User: What surface of the target does this antibody cover?

Advisor: It covers a helical face of an HNH endonuclease from Burkholderiaceae, where leucines lie among polar and charged side chains. All structures and outcomes here are computed, so each verdict reflects a prediction rather than an experiment.

User: Here are the sequences, numbered sequentially along each chain rather than by an antibody scheme.

Target: MHETPNPLHARIARQIAEREAALSPLRACALATESTSARSRILLTVALLDQELAGWKIVAARIEQAAMLEPRTHRAIRMPVLR

Starting heavy and light variable domains: VH: QVQLVQSGSELKKPGASVRISCKASGYTSTRIHMNWVRQAPGQGLEWMGWINVQFGTPTYAQAFTGRFVFSLDTSVNTAYLQINSLEAGDTAVYYCARGYRKSGGKLDYWGQGTLVTVSS VL: QSALTQPPSASGSPGQSVTISCTGTSSDIGGLDLVSWYQQHPGSAPKLIIYEVSKRPSGVPDRFSGSKSGNTASLTVSGLQAEDEADYYCSSMDYSTGGVFGGGTKLTVL

Backbone model:
Amino acid sequence: MHETPNPLHARIARQIAEREAALSPLRACALATESTSARSRILLTVALLDQELAGWKIVAARIEQAAMLEPRTHRAIRMPVLR
Amino acid sequence: QVQLVQSGSELKKPGASVRISCKASGYTSTRIHMNWVRQAPGQGLEWMGWINVQFGTPTYAQAFTGRFVFSLDTSVNTAYLQINSLEAGDTAVYYCARGYRKSGGKLDYWGQGTLVTVSS
Amino acid sequence: QSALTQPPSASGSPGQSVTISCTGTSSDIGGLDLVSWYQQHPGSAPKLIIYEVSKRPSGVPDRFSGSKSGNTASLTVSGLQAEDEADYYCSSMDYSTGGVFGGGTKLTVL
């Protein structure tokens, strides 16, 4: 009854989800922070997470594209193509 | 120490392409951006953009979102700037400069610069 | 994206102090502590001398100092020496768009 997720896809999804979950609270914290020094440090962390998130989304898209290019047949088994 | 060594000067005709290399040595990290900076003769510094070394993703300043291409070959710790469809106005010294992604864009190591001359 | 404004030139005599200004907006210099300063001698690559408004990298003499007030950052060079004659550039970061340089200031030691 369990579908076993592709371990690579699961790792990528976790990287994306962790960063998405962290960004909203950090942006709110930056908006509430009056010290320009403290705000700068928070916004640098936000910028880092934004860049990593964009990078992991590109990795995810490349894996999706590779899966779409694998050949299939009418009579062959419909198989998950990414491992 | 960290060193950035760029490829030698280039003399090109309009319409050609050029590729400048920037090889990093010493203590290297994937937590950096490799930045590209242009300086036309007698002019100031112009930030062109960066490439994220971890993911190979470029970010271009608005003026450089066309004929300019940043890339990496991480197997040899080298960043590249390719300029396509060269114009006389591309004559400049091109610098690579690195900064840590959390540093807010401070550029603590610079290549020696590569002069590209475009003339007919 | 706003350019950072620097005076095109500055000068001082040996042993004196000179201050070079860099004016931006509340969205860069005013709102963030991410100003850097670079020194460039003729024929050479720029060298980082100040980052995060007032911090000096190892090896940069303490006669170079940085500060800001409102939307204006300042580089002060005290105890001027002949070797300080160079072009000076400020830069600032917007976390979403990367960096920008000021137009540069030629410092002459008289």
């Amino acid at each position: 009854m369990h579908e076993t997720p592709n371990p690579l896809h699961a790792r990528i999804a976790r990287q994306i989800a962790e960063r998405e979950a962290a960004l909203s609270p950090l942006r709110a914290c930056a908006l509430a922070t009056e010290s320009t020094s403290a705000r700068s440090r928070i916004l640098l962390t936000v910028a880092l997470l934004d860049q990593e998130l964009a990078g992991w989304k590109i990795v995810a898209a490349r894996i999706e594209q590779a899966a779409m290019l694998e050949p299939r047949t009418h009579r062959a088994i419909r198989m998950p193509v990414l491992r | 120490q960290v060193q950035l060594v760029q490829s030698g000067s280039e003399l090109k005709k309009p319409g050609a392409s050029v590729r400048i290399s920037c090889k990093a040595s010493g203590y290297t990290s994937t937590r950096i951006h490799m930045n590209w900076v242009r300086q036309a003769p007698g002019q100031g510094l112009e930030w062109m953009g960066w490439i994220n070394v971890q993911f190979g993703t470029p970010t271009y300043a608005q003026a450089f979102t066309g004929r300019f291409v940043f890339s990496l070959d991480t197997s040899v710790n080298t960043a590249y700037l390719q300029i396509n469809s060269l114009e006389a106005g591309d004559t400049a010294v091109y610098y690579c400069a690195r900064g840590y992604r959390k540093s807010g864009g401070k550029l603590d190591y610079w290549g020696q610069g590569t002069l590209v001359t475009v003339s007919s | 994206q706003s350019a950072l404004t620097q005076p095109p030139s500055a000068s001082g005599s040996p042993g004196q102090s000179v201050t070079i200004s860099c004016t931006g907006t509340s969205s860069d210099i005013g709102g963030l502590d991410l100003v850097s300063w670079y020194q460039q001698h003729p024929g050479s690559a720029p060298k980082l001398i100040i980052y995060e408004v007032s911090k000096r990298p190892s090896g940069v003499p303490d006669r170079f100092s940085g500060s800001k007030s409102g939307n204006t950052a300042s580089l002060t060079v005290s105890g001027l020496q002949a070797e300080d004659e160079a072009d000076y550039y400020c830069s600032s970061m917007d976390y979403s768009t990367g960096g920008v340089f000021g137009g540069g200031t030629k410092l002459t030691v008289l």

What does heavy H33N, in CDR-H1, do?

Advisor: The starting design has no reliable pose, so the histidine's contacts are unknown. Predicted affinity increases, and this candidate becomes the baseline. Heavy N33 hydrogen-bonds to target Q51, an amide pairing that may help settle the antibody.

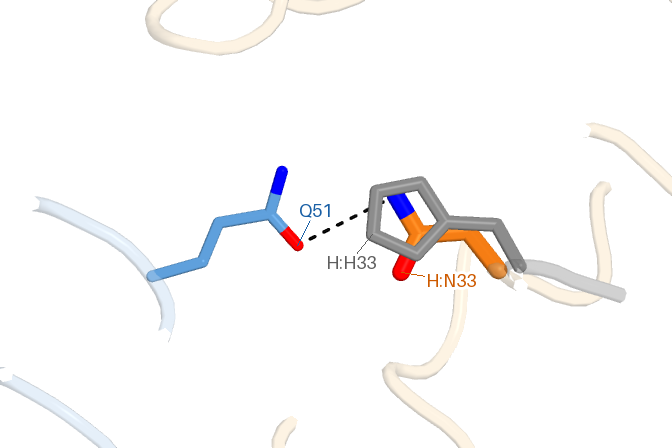
Heavy H33N beside target Q51, with the old side chain gray, the new one orange and the target blue. The close-ups each come from a single predicted structure, whose polar contacts are dashed; some don't hold up in repeat predictions, and the text doesn't count them.

User: And light S96T, in CDR-L3?

Advisor: The serine has no consistent contact with the target. Predicted affinity is essentially unchanged, so the baseline stays. Threonine finds no partner either, which probably explains the indifference.

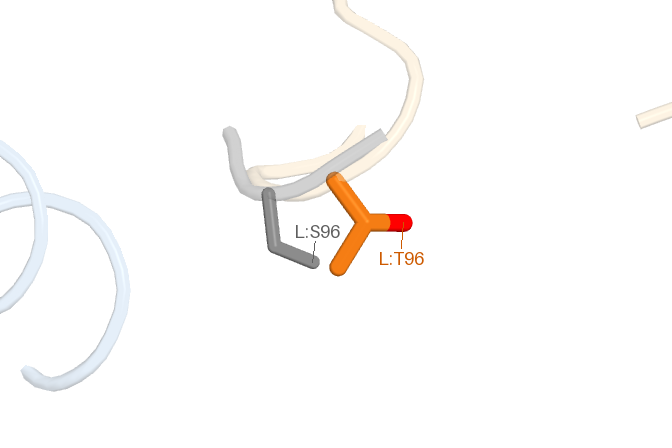
Light S96T, with no target residue near enough to draw.

User: What about heavy N52S, F55Y and S103G together?

Advisor: In CDR-H2, N52 hydrogen-bonds to target Q51, and F55 lies against target E52, G55, W56, V59 and P80. In CDR-H3, S103 grazes target L44. Predicted affinity decreases, and the pose becomes uncertain. A shorter hydrogen-bonding side chain or an extra hydroxyl on the ring could be responsible, but the effects cannot be separated.

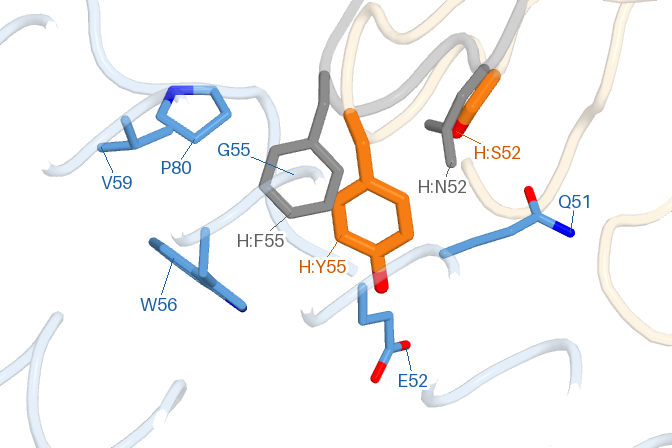
Heavy F55Y and N52S overlaid on the earlier pose, near target Q51, E52, W56 and V59.

User: How does light L34Q with light S96L fare?

Advisor: L34, in CDR-L1, rests on target S40 and L44, while S96 has no regular partner. The pair decreases predicted affinity and leaves no dependable pose. Glutamine may be too polar a neighbor for L44, though S96L could contribute.

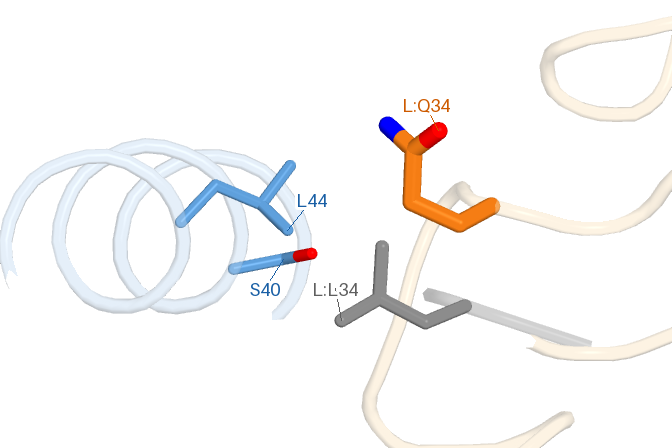
Light L34Q near target S40 and L44.

User: Take heavy N52F with light Y95F.

Advisor: Heavy N52 has its hydrogen bond to target Q51, and light Y95, in CDR-L3, meets target L44 and A47. Predicted affinity increases, and both mutations enter the baseline. Heavy F52 now lies along target Q51 and E52, light F95 meets L43, and light D33 gains contact with S37. Extra nonpolar contact plausibly outweighs the lost bond, though neither mutation is tested alone.

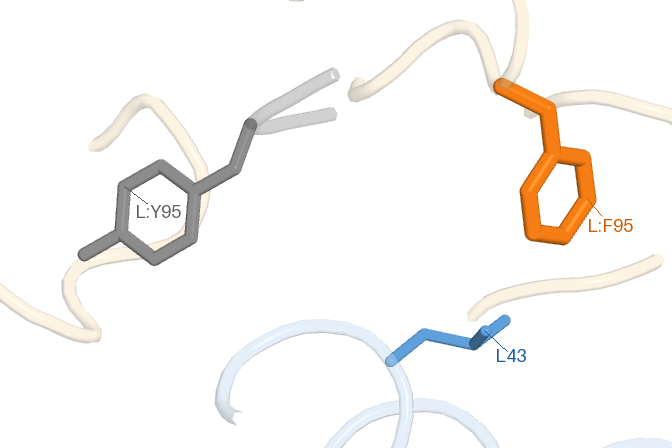
Light Y95F by target L43, with the old binder laid onto the new pose.

User: What happens with heavy N33F and R101L?

Advisor: N33 bonds to target Q51, and R101, in CDR-H3, leans on target L48. Predicted affinity increases sharply, making this the baseline. F33 covers target L48 and Q51, L101 contacts A47 and L48, and heavy W50 reaches Q51. Together they probably bury the hydrophobic patch around L48 more fully.

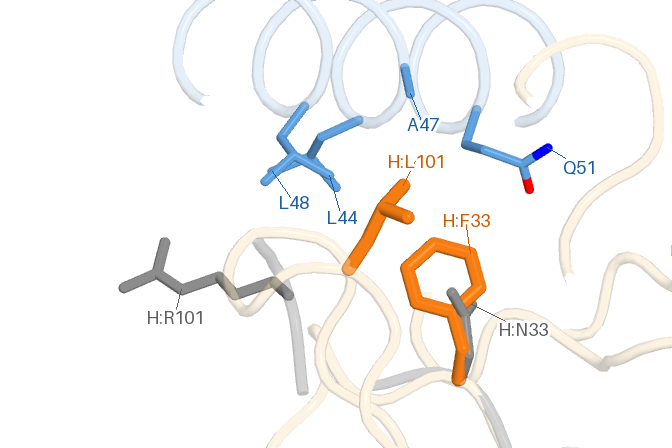
Heavy R101L and N33F with target L44, A47, L48 and Q51.

User: And heavy F33S with F55V?

Advisor: F33 covers target L48 and Q51, while F55 spans the patch around target W56. There is a large decrease in predicted affinity. Serine loses steady contact and valine reaches only target G55. Although heavy F52 picks up L48, the smaller side chains likely leave too much surface uncovered.

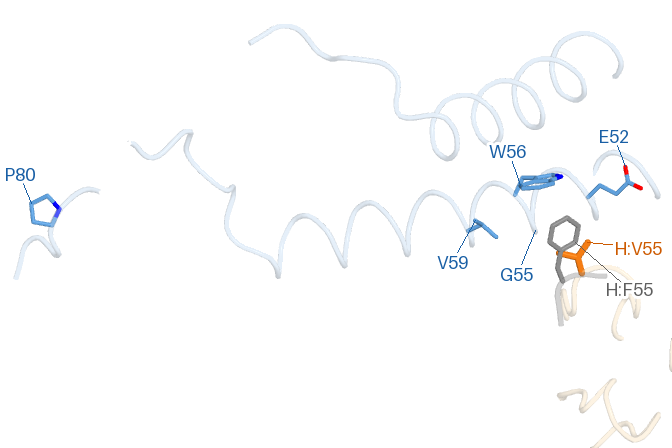
Heavy F55V with target E52, G55, W56, V59 and P80.

User: What about heavy F55N with light G30Q?

Advisor: Heavy F55 sits on that same patch, and light G30, in CDR-L1, brushes target T36. Predicted affinity decreases steeply, with no trustworthy pose. Asparagine seems a poor substitute for a ring against tryptophan and valine, but the glutamine may also matter.

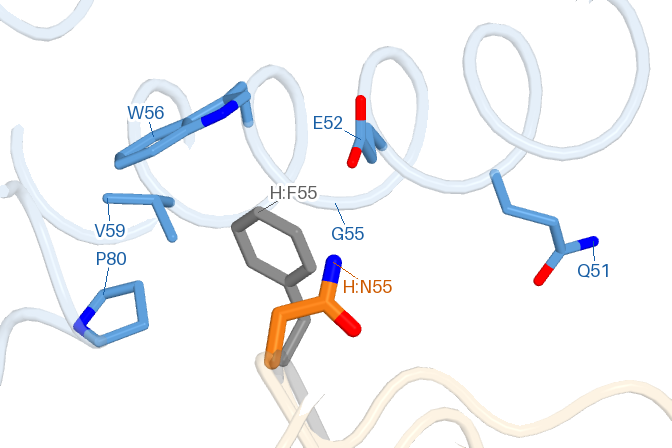
Heavy F55N overlaid on the earlier pose, near target E52, G55, W56 and V59.

User: What does heavy K102L do alone?

Advisor: This CDR-H3 lysine touches target L48, and its backbone hydrogen-bonds to target R41. Predicted affinity holds about level, so the baseline keeps lysine. Leucine contacts L44 and L48 without that bond, perhaps an even trade.

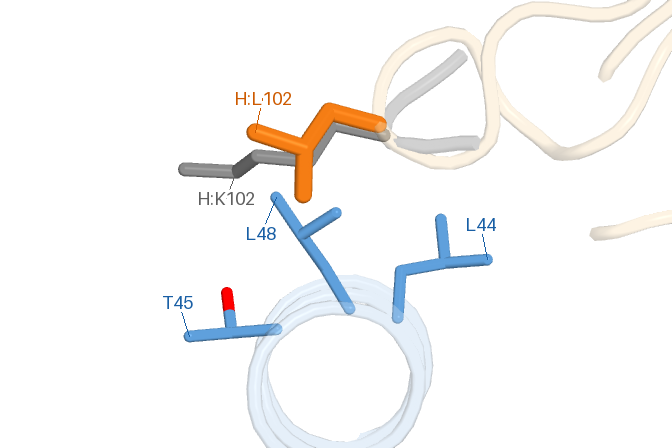
Heavy K102L with target L44, T45 and L48.

User: And light D33E with L34K?

Advisor: D33 nestles against target T36 and S37, hydrogen-bonding to T36 and the S37 backbone, while its own backbone bonds to target S40. L34 contacts target S40 and L44. Predicted affinity decreases greatly, and the model cannot place the antibody with confidence. Glutamate may be too long for those bonds, and lysine would bring charge to a hydrophobic spot.

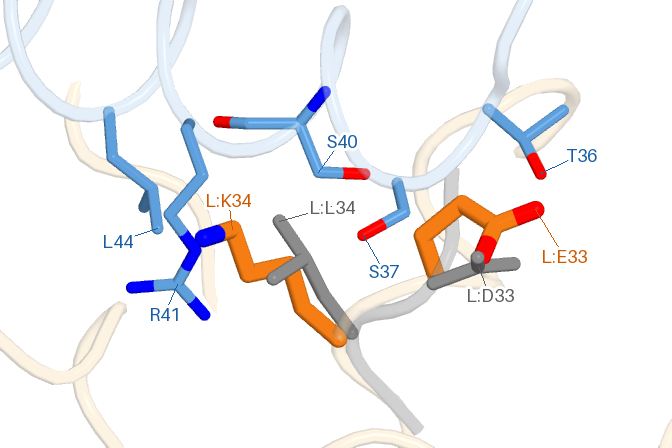
Light D33E and L34K overlaid on the earlier pose, near target T36, S37, S40 and L44.

User: How about heavy F33N, heavy G99L and light L32F?

Advisor: Heavy F33 covers target L48 and Q51, heavy G99 in CDR-H3 has no stable contact, and light L32 in CDR-L1 skims target S40 and L43. Predicted affinity increases, and all three carry forward. Heavy N33 regains its Q51 bond, light F32 settles against L43, and heavy F52 reaches L48, while heavy L99 has no steady partner.

Heavy W50 loses Q51, light D33 loses its T36 bond, and light K55 comes near the like-charged target R41. Better coverage of the leucines may outweigh these costs, but no single mutation can take the credit.

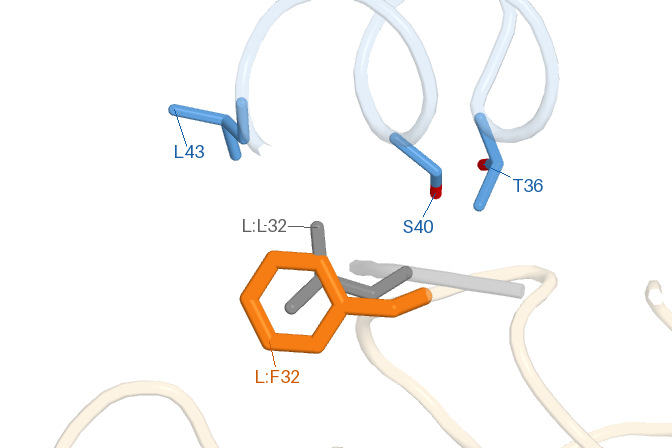
Light L32F with target T36, S40 and L43.

User: What follows from heavy R31T, Y100F and G105R?

Advisor: R31, in CDR-H1, touches target L48 and forms a salt bridge with target E52. In CDR-H3, Y100 contacts L48 and G105 grazes target L44. A marked decrease in predicted affinity follows. None of the new residues holds a contact, and light D33 loses contact with S37, although it regains its T36 bond and heavy F55 picks up P80. Losing the salt bridge and L48 coverage is a plausible cause.

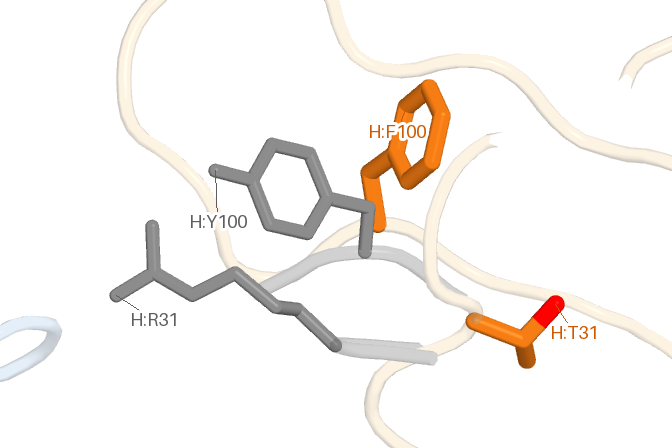
Heavy R31T and Y100F, with the old binder laid onto the new pose and no target residue near enough to draw.

User: Consider heavy N33L with light D33G and F95L.

Advisor: Heavy N33 bonds to target Q51, light D33 engages T36, S37 and S40, and light F95 covers L43, L44 and A47. Predicted affinity decreases heavily, and no convincing pose remains. Removing the aspartate and shrinking the ring may loosen the light chain's hold.

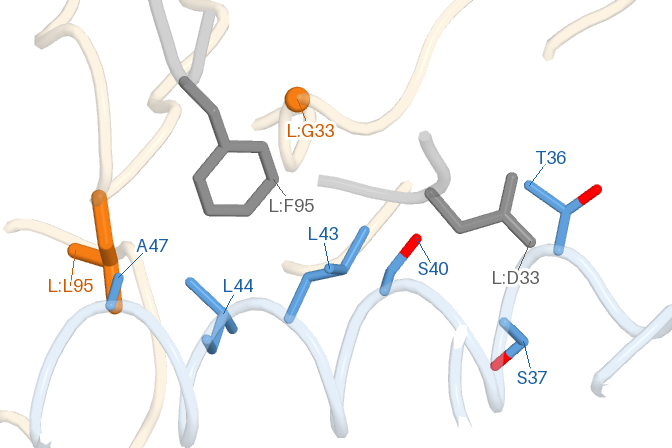
Light F95L and D33G overlaid on the earlier pose, near target T36, S37, L43 and A47.

User: And heavy N33L with light L34F?

Advisor: Heavy N33 has its Q51 bond, and light L34 rests on target S40 and L44. Predicted affinity barely moves, and the baseline stands. Heavy L33 touches Q51 and light F34 adds L43. Heavy T57 gains target I58 and light D33 regains its T36 bond, but heavy F52, L101 and K102 lose contacts around A47 and L48. These shifts may cancel, and they suggest the previous candidate suffers mainly from its light mutations.

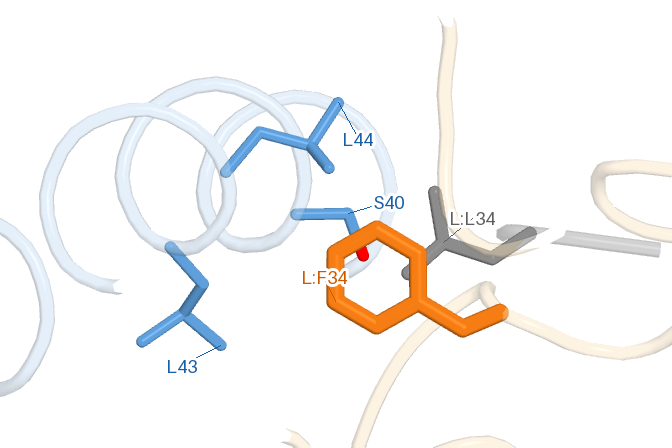
Light L34F with target S40, L43 and L44.

User: What about heavy F52L, K102A and G105D?

Advisor: F52 covers target L48, Q51 and E52, K102 touches L48, and G105 brushes L44. The combination decreases predicted affinity substantially and leaves the pose unresolved. Less coverage of L48, or a new charge near L44, could explain it.

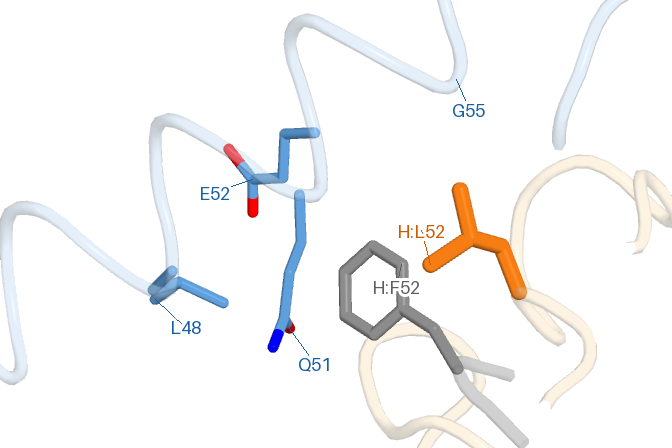
Heavy F52L near target L48, Q51, E52 and G55.

User: And heavy N33T with G104S?

Advisor: N33 bonds to target Q51, and G104, in CDR-H3, just reaches target L44. Predicted affinity decreases. Threonine makes no steady contact, while serine still only grazes L44. Heavy W50 and L101 take up Q51 and heavy T57 meets I58, but contacts with A47, S37 and L44 slip elsewhere. Threonine may be too short to replace asparagine.

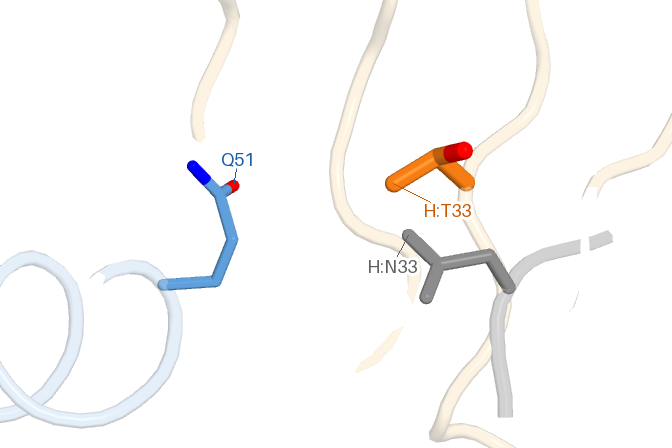
Heavy N33T beside target Q51.

User: How does heavy F52L do with K102G?

Advisor: Both original residues touch target L48, and F52 also covers Q51 and E52. Here predicted affinity decreases. L52 keeps only Q51, G102 scarcely reaches L48, and heavy R31 approaches the like-charged target R19. Thinner coverage of L48 is again a likely reason.

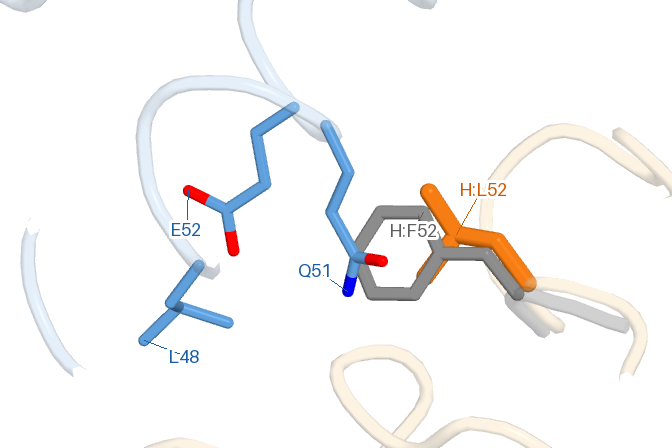
Heavy F52L with target L48, Q51 and E52.

User: And heavy L101T alone?

Advisor: The leucine sits against target A47 and L48. With threonine, predicted affinity decreases. It makes only glancing contact with L44, L48 and Q51, suggesting that this position needs a larger nonpolar side chain.

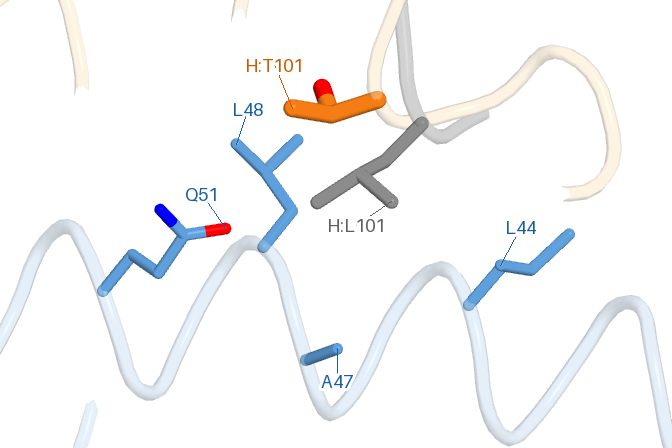
Heavy L101T with target L44, A47, L48 and Q51.

User: Which design comes out best, and what does this target want?

Advisor: The best carries heavy H33N, N52F, G99L and R101L with light L32F and Y95F. Its modelled interface is confident, and its predicted affinity is far above the start.

Final sequences: VH: QVQLVQSGSELKKPGASVRISCKASGYTSTRINMNWVRQAPGQGLEWMGWIFVQFGTPTYAQAFTGRFVFSLDTSVNTAYLQINSLEAGDTAVYYCARLYLKSGGKLDYWGQGTLVTVSS VL: QSALTQPPSASGSPGQSVTISCTGTSSDIGGFDLVSWYQQHPGSAPKLIIYEVSKRPSGVPDRFSGSKSGNTASLTVSGLQAEDEADYYCSSMDFSTGGVFGGGTKLTVL

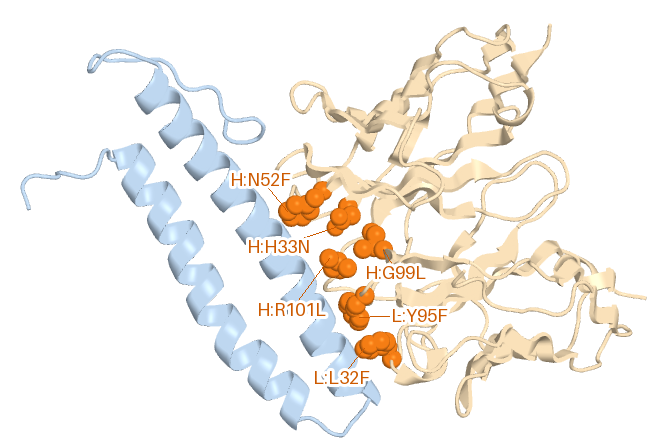
The final complex, with the target pale blue, the binder pale orange and side chains that differ from the start as orange spheres.

The predictions favor nonpolar coverage of the helical face. Heavy F52, Y100, L101 and K102 surround target L48, and heavy F55 covers the W56 and V59 patch. Light F32, L34 and F95 cover the region of L43, L44 and A47. Leucine is tolerated at heavy 102, and phenylalanine appears acceptable at light 34.

Polar partners complete the interface: heavy R31 for target E52, heavy N33 for Q51, and light D33 for the backbone near S37. Heavy 33 also accommodates phenylalanine or leucine in some combinations.

The predictions argue against shrinking heavy F52, F55 or L101, putting serine or threonine at heavy 33, making light 34 polar, or replacing heavy R31 or light D33. Apart from heavy L101T, these warnings rest on combined mutations, so they are less certain for any single position.